Q: The target is a Thoeris anti-defense Tad2 family protein from an unclassified Blautia, possibly just one domain of it: MNIYNAVKQALQEKKVMYRREVAELLGCNIAVVIKPTNSYGCCVIETVRRMEGKWVVEKAGTLWNPTADDLQAEDWTSLE

The starting binder is a nanobody, numbered sequentially rather than by an antibody scheme: QVKLEESGGGLVQAGGSLRLSCAASERISGLFGMAWFRQAPGAEREFVAVISWEVGVTYYADSVKGRFTISRDNAKVTVYLQMNNLKREDTAVYFCAVLVGYRGYRRAENYDYWGQGTQVTVSS

Backbone model:
């Protein structure tokens, strides 16, 4: 999905979103996710690791600086 | 400055094989993946293959699946492309590229460092 629909869905469902092409290169145990929010003047980016069947924050969230590629991408996906 | 040095190109008959190598001059902070692109005369640069640096996951363009194999040597900061069953449509300049940071791997503009290119020519 595009970024508009990804953000809309993530806010509605209280989920996070990620780039499928990035996830493909990270493998199945690490994800880099975007948390859409209005609280910080920008969205938050986090690194999470799969631990014992659960996603655990490995790297504390920082402010996300999207690239032009991120804004035009069609491979945005939701993650719980 | 980081420099990428490609080698292994040349002239080969259709059905033949070549192995390309690309070495970075130094370690690269934030290295997410290394990839090969190619450009035929009058065409845009197209994605061929990528390997993720830490995990070693590979992806290929449909046109080369089953014929090309990408691999890496992390210690040497080097990526390889084994090209088998070469076809005339594989004729192009092959470029090695480095993806820094968490970005999509299919678009050439997402890559931070590029080699000068090595010519691969497939004759009938």
């Amino acid at each position: 999905m595009n970024i508009y629909n990804a953000v809309k869905q993530a806010l509605q469902e209280k989920k996070v979103m990620y780039r499928r092409e990035v996830a493909e290169l990270l493998g199945c145990n690490i994800a880099v996710v975007i948390k859409p929010t209005n609280s910080y003047g920008c969205c938050v980016i986090e690194t999470v690791r799969r631990m014992e069947g659960k996603w655990v924050v490995e790297k504390a969230g920082t402010l996300w600086n999207p690239t032009a590629d991120d804004l035009q991408a069609e491979d945005w996906t939701s993650l719980e | 400055q980081v420099k990428l040095e490609e080698s292994g190109g040349g002239l080969v008959q259709a059905g033949g094989s070549l192995r390309l190598s690309c070495a970075a001059s130094e370690r690269i902070s934030g290295l997410f993946g290394m990839a090969w692109f190619r450009q035929a005369p009058g065409a845009e640069r197209e994605f061929v293959a990528v390997i993720s640096w830490e995990v070693g996951v590979t992806y290929y363009a449909d046109s080369v699946k089953g014929r090309f194999t990408i691999s890496r040597d992390n210690a040497k900061v080097t990526v390889y492309l084994q090209m088998n069953n070469l076809k005339r449509e594989d004729t192009a300049v092959y470029f090695c590229a480095v993806l820094v940071g968490y970005r999509g791997y299919r678009r050439a503009e997402n890559y931070d460092y590029w080699g000068q290119g090595t010519q691969v020519t497939v004759s009938s």

How does it sit?

A: All structures and binding effects here are computed, not measured. The nanobody gathers around the target helix bearing E21, V22, E24, L25 and L26. Its F32, in CDR1, covers V22, L25 and L26. In CDR2, V50 and S52 meet L25, with S52 hydrogen-bonding to its backbone, and Y59 rests against E24.

In CDR3, Y102 touches target V22 and V32. Y105 lies across E21, E24 and L25 and hydrogen-bonds to E24, while the backbones of Y105 and R106 bond to E21. R107 forms a salt bridge with target D69, and N110 a hydrogen bond.

Q: The first trial changes the binder by Y102L+Y105F. What happens?

A: Computed binding goes down. L102 still reaches target V22 and V32, but F105, lacking a hydroxyl, loses the bond to E24 and its packing there. Binder R106 gains salt bridges to E21 and E24, evidently without compensating. Either change could be responsible, and the start remains the incumbent.

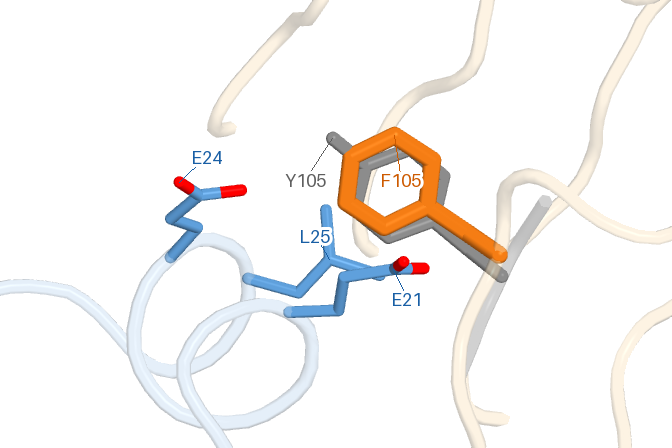
Y105F beside target E21, E24 and L25, with the old side chain gray, the new one orange and target residues blue. Each close-up shows one of several predicted models, with close polar atoms joined by dashes; a bond that most other predictions lack is treated as absent in the text.

Q: What about V55Y+V57H+R103H?

A: The predicted effect is positive, and all three changes carry forward. The old side chains only grazed the target. Now, in CDR2, Y55 lies against target L26 and I30, and H57 spans L25, L26 and G27, bonding to the L26 backbone. In CDR3, H103 meets T67 and hydrogen-bonds to D70. Rings that fill unused space and offer polar atoms plausibly explain the gain, though none is tested alone.

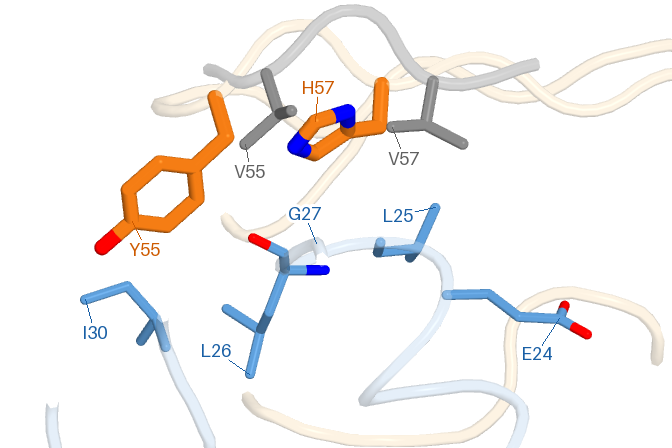
V57H and V55Y near target L25, L26, G27 and I30.

Q: How does F32W+Y59V compare with that incumbent?

A: It is superior by the score and takes over. W32 covers the same target V22, L25 and L26 as phenylalanine. V59 gives up tyrosine's packing and a recently formed bond to the E24 backbone. Elsewhere, binder E54 gains a salt bridge to K59, and Y102 reaches I45. The benefit may be indirect, since contacts at the changed positions do not explain it.

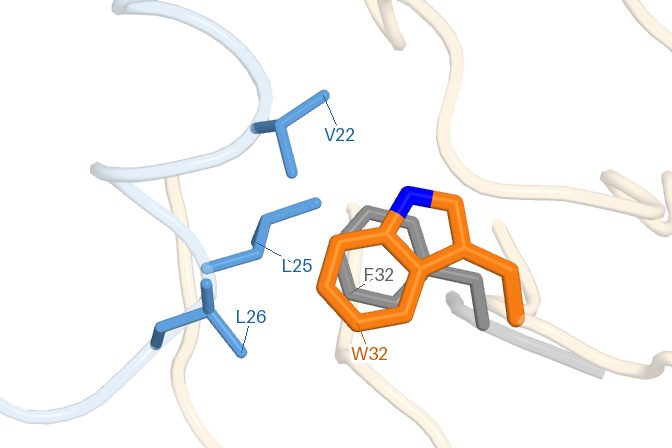
F32W against target V22, L25 and L26.

Q: And Y102L+Y105H+R107K?

A: These changes are predicted to diminish binding sharply. L102 loses target V22, as does binder W32. H105 keeps the hydrogen bond to E24 but no longer packs there, and K107 preserves the D69 salt bridge. With the polar links surviving, thinner nonpolar coverage of the helix is a plausible cause.

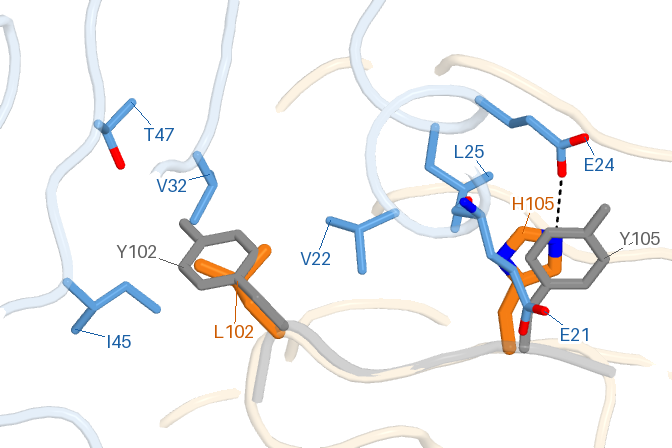
Y105H and Y102L among target E21, V22, E24, L25, V32 and I45.

Q: What does S52W+Y105F+R106I do?

A: Computed binding falls steeply. W52 touches target L25, L26 and I30 but forfeits serine's bond to the L25 backbone. Binder W32 loses V22 and L25, and Y55 loses L26, suggesting that the bulky newcomer crowds its neighbours. F105 also drops E24, while I106 keeps arginine's E21 contacts without its charge.

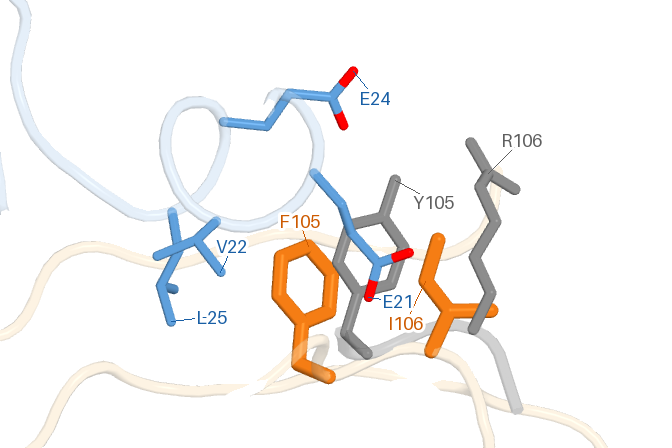
Y105F and R106I beside target E21, V22, E24 and L25.

Q: Where does H57N+Y102I+R106N land?

A: Far below the incumbent by the score. N57 bonds to the target's L26 backbone but misses G27, I102 falls short of I45, and N106 retains only its backbone bond to E21. Each side chain is smaller than its predecessor, and the lost packing may add up.

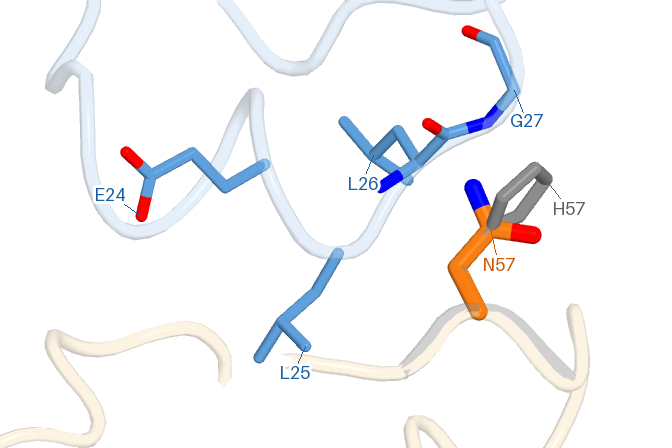
H57N near target L25, L26 and G27.

Q: What is predicted for H57N+V59Y?

A: A strongly negative effect. N57 bonds to the backbone of target L25 and L26, yet stops packing against L26 and G27. The restored Y59 merely brushes L25. Extra hydrogen bonds seem a poor substitute for the histidine ring, although the change at 59 may contribute.

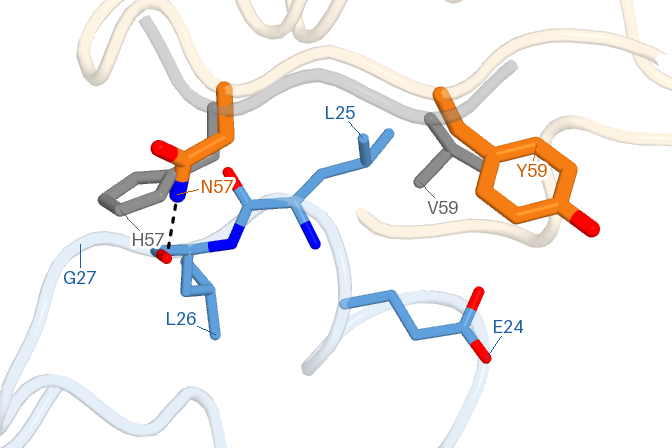
H57N and V59Y alongside target E24, L25, L26 and G27.

Q: How does R106T+N110D fare?

A: It is expected to hurt badly, and the variant has no reliable predicted placement. Before, R106 lay against target E21 and N110 bonded to D69. Removing a positive charge and adding a negative one near these acids could cause repulsion, but there are no trustworthy new contacts to check.

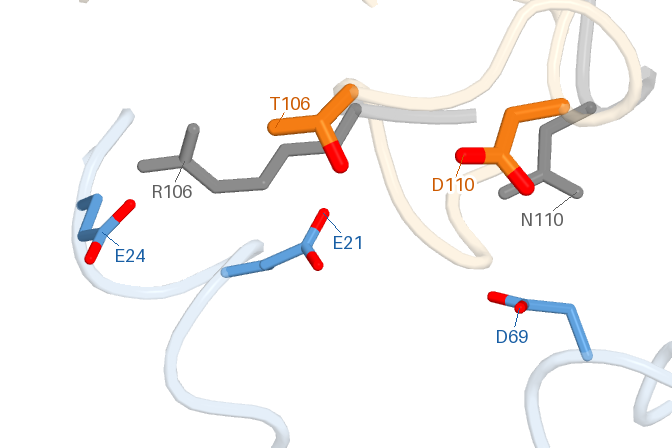
R106T and N110D laid onto the incumbent's pose, near target E21, E24 and D69.

Q: Next is W32V+Y105E.

A: Computed binding drops a long way. V32 makes no stable contact where tryptophan covered target V22, L25 and L26. E105 puts a negative charge beside E24, formerly a hydrogen-bond partner, and binder S52 loses its bond to L25. Both an uncovered hydrophobic patch and charge repulsion are likely costs.

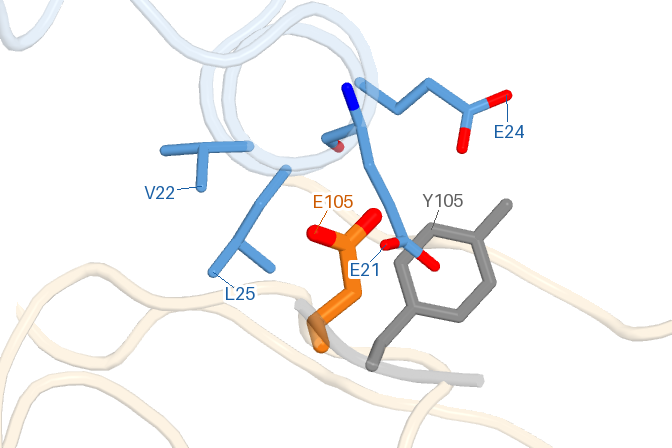
Y105E facing target E21, V22, E24 and L25.

Q: What comes of E54Q+R106K?

A: The pair is markedly inferior by the score. Neutral Q54 loses the salt bridge to target K59 and finds no lasting replacement. K106 keeps arginine's E21 contacts, but binder W32 slips off L25 and Y102 off I45. The lost charge pair may matter, though its share cannot be separated.

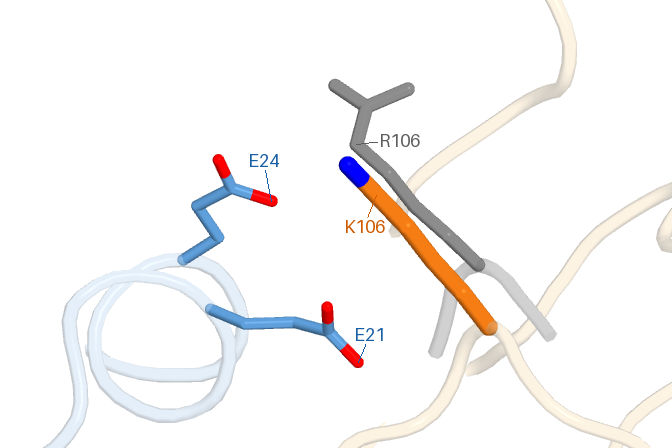
R106K beside target E21 and E24.

Q: And Y105L+R106K?

A: The predicted effect is heavily negative. L105 touches target E21, V22 and L25 but leaves E24, while K106 again holds E21. An aromatic ring may fit this helix face better than a branched chain. However, lysine at 106 appears in both of these poor results and could also be at fault.

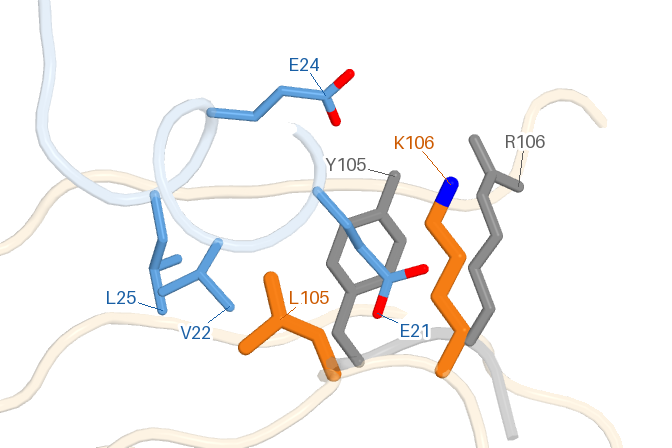
Y105L and R106K against target E21, V22, E24 and L25.

Q: What follows from H57N+G104A?

A: Binding is predicted to diminish. N57 bonds to the target's L25 backbone but abandons L26 and G27. A104 adds packing against E21, which glycine only skimmed, while binder W32 loses V22. The recurring loss of G27 with asparagine suggests that histidine's reach is useful.

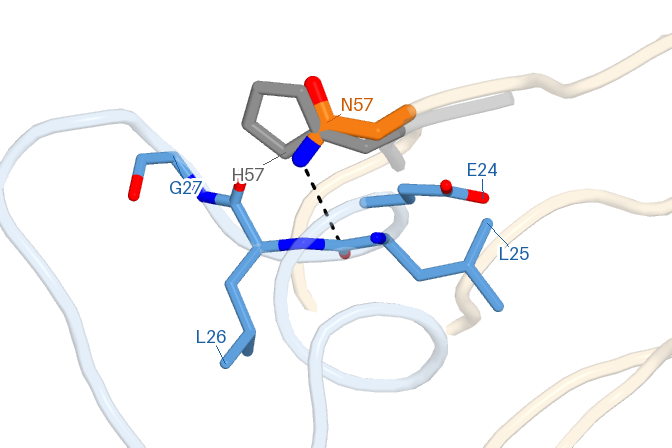
H57N next to target L25, L26 and G27.

Q: How about W32F+Y55V+H57N?

A: This trial is inferior by the score. F32 retains tryptophan's partners, but V55 loses target I30, and N57 again leaves L26 and G27. The salt bridge from binder E54 to K59 and Y102's contact with I45 also disappear. Shrinking the CDR2 side chains is the likelier explanation.

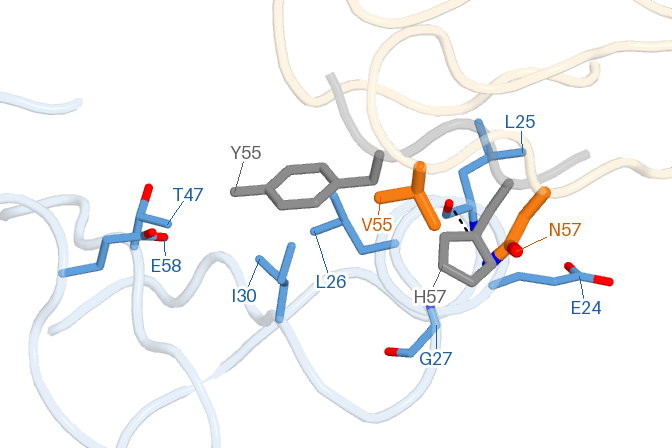
H57N and Y55V near target L25, L26, G27 and I30.

Q: What does W32F+Y105F give?

A: Computed binding goes up, making this the incumbent. F32 covers target V22, L25 and L26 as before. F105 loses the hydroxyl bond to E24 but this time keeps its packing there. Binder R106 gains a salt bridge to E24, V59 settles against E24, and H57 bonds to the L26 backbone.

Neither change is isolated, and both appeared in earlier losing combinations. Still, the tyrosine hydroxyl at 105 looks dispensable in this setting.

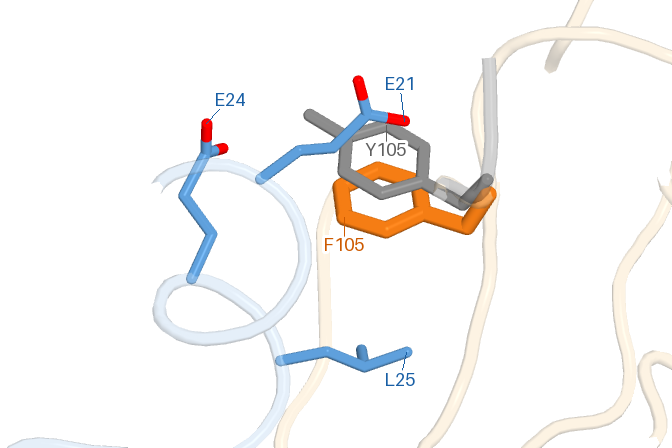
Y105F against target E21, E24 and L25.

Q: From there, what does V50Y+V59H do?

A: It is expected to hurt considerably, and the nanobody shifts on the target. H59 keeps valine's contact with E24, but Y50 loses L25. Binder F32 comes off L25 and L26, and S52 loses its backbone partner. Tyrosine is probably too large for the space at 50.

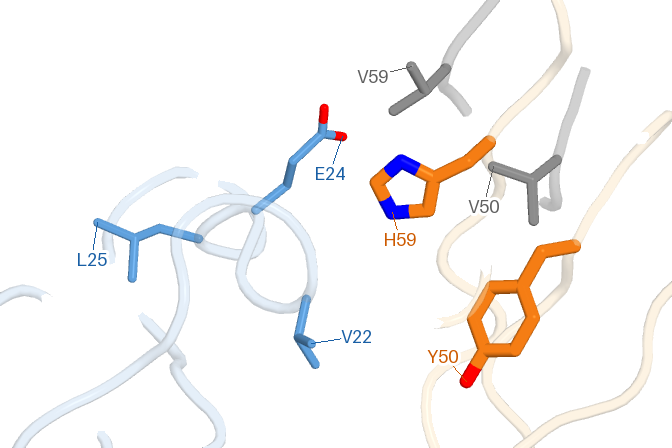
V59H and V50Y near target V22, E24 and L25.

Q: And V50D+T58I+G104I?

A: Computed binding plunges, with no dependable model of the complex. V50 had lain against target L25, while T58 and G104 were barely in contact. A charge against leucine, or bulk in place of a flexible glycine, could be disruptive, but both explanations are conjecture.

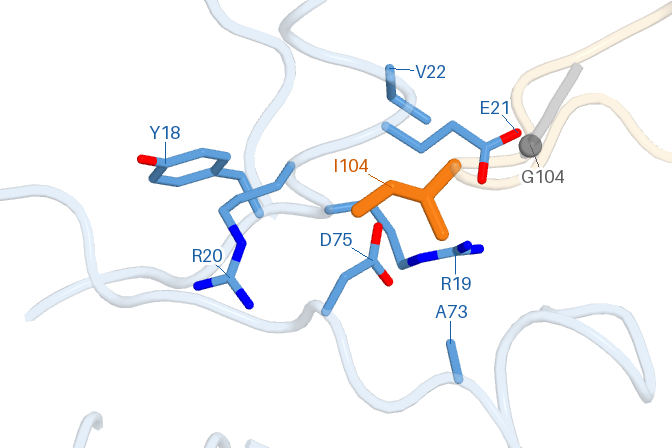
G104I laid onto the incumbent's pose, near target R19, E21 and V22.

Q: What is the result for Y55T+H103R?

A: It is far inferior by the score. T55 keeps target L26 and bonds to its backbone, but loses I30 and the hydrogen bond tyrosine makes to E58 in the incumbent. R103 touches T67 without bonding to D70. Polar links from binder S52, E54 and H57 vanish too, suggesting that CDR2 loosens as a whole.

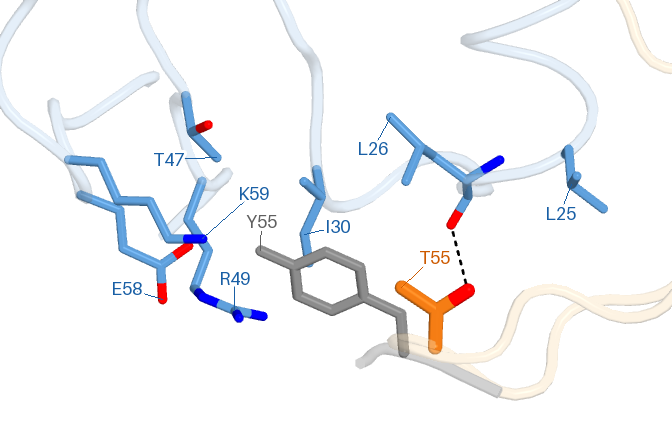
Y55T among target L26, I30, E58 and K59.

Q: How does R107I+N110R turn out?

A: The predicted effect is negative. I107 gives up the salt bridge to target D69 and makes no firm contact. R110 forms bridges to D69 and E21 but also approaches the positive R19, and binder Y102 loses I45. Moving the charge apparently fails to replace the original arrangement.

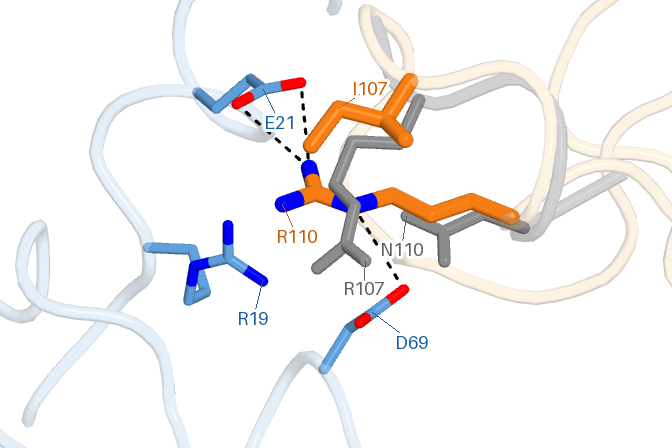
N110R and R107I near target R19, E21 and D69.

Q: What about Y55F+H103K?

A: These changes are predicted to diminish binding greatly. F55 keeps target L26 and I30 but cannot hydrogen-bond to E58. K103 loses the D70 bond and scarcely reaches T67. Binder E54 also parts from K59, and Y102 from I45. The lost polar contacts probably matter, and positive charge alone seems no substitute for histidine at 103.

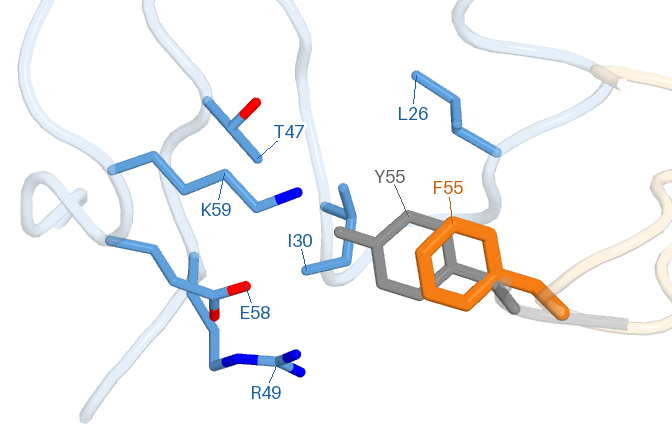
Y55F beside target L26, I30 and E58.

Q: Which design is best overall?

A: The incumbent established by W32F+Y105F, which is far superior to the start by the score and has a confidently predicted interface. It carries V55Y+V57H+Y59V+R103H+Y105F, with position 32 back to phenylalanine.

Its sequence is: QVKLEESGGGLVQAGGSLRLSCAASERISGLFGMAWFRQAPGAEREFVAVISWEYGHTVYADSVKGRFTISRDNAKVTVYLQMNNLKREDTAVYFCAVLVGYHGFRRAENYDYWGQGTQVTVSS

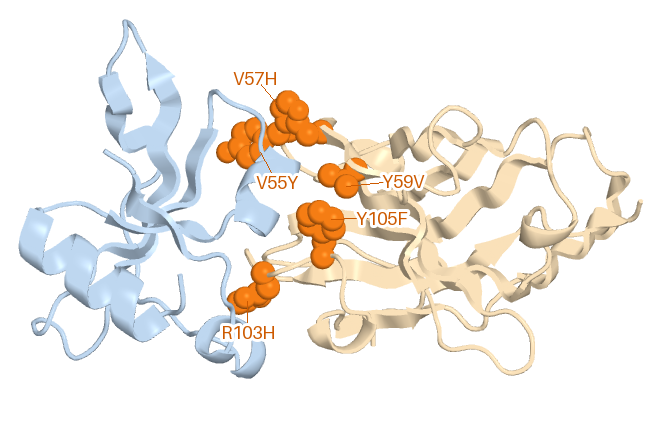
The whole final complex, with the target pale blue, the binder pale orange and side chains that differ from the start as orange spheres.

Q: What does this target want from a binder?

A: The predictions favor close coverage of target V22, L25 and L26, using aromatics at binder positions 32, 102 and 105 and small residues at 50 and 52, where serine bonds to the L25 backbone. Y55 and H57 extend that coverage to I30 and G27 while bonding to E58 and the L26 backbone. Valine suffices at 59.

Around this core, they favor binder E54 opposite target K59, H103 at D70, R106 beside E21 and E24, and R107 with N110 at D69. They disfavor bulk at 50 or 52, acids at 50, 105 or 110, and replacing the interface rings with smaller non-aromatic side chains. Because every trial combines changes, these preferences are firmer as a pattern than for any single residue.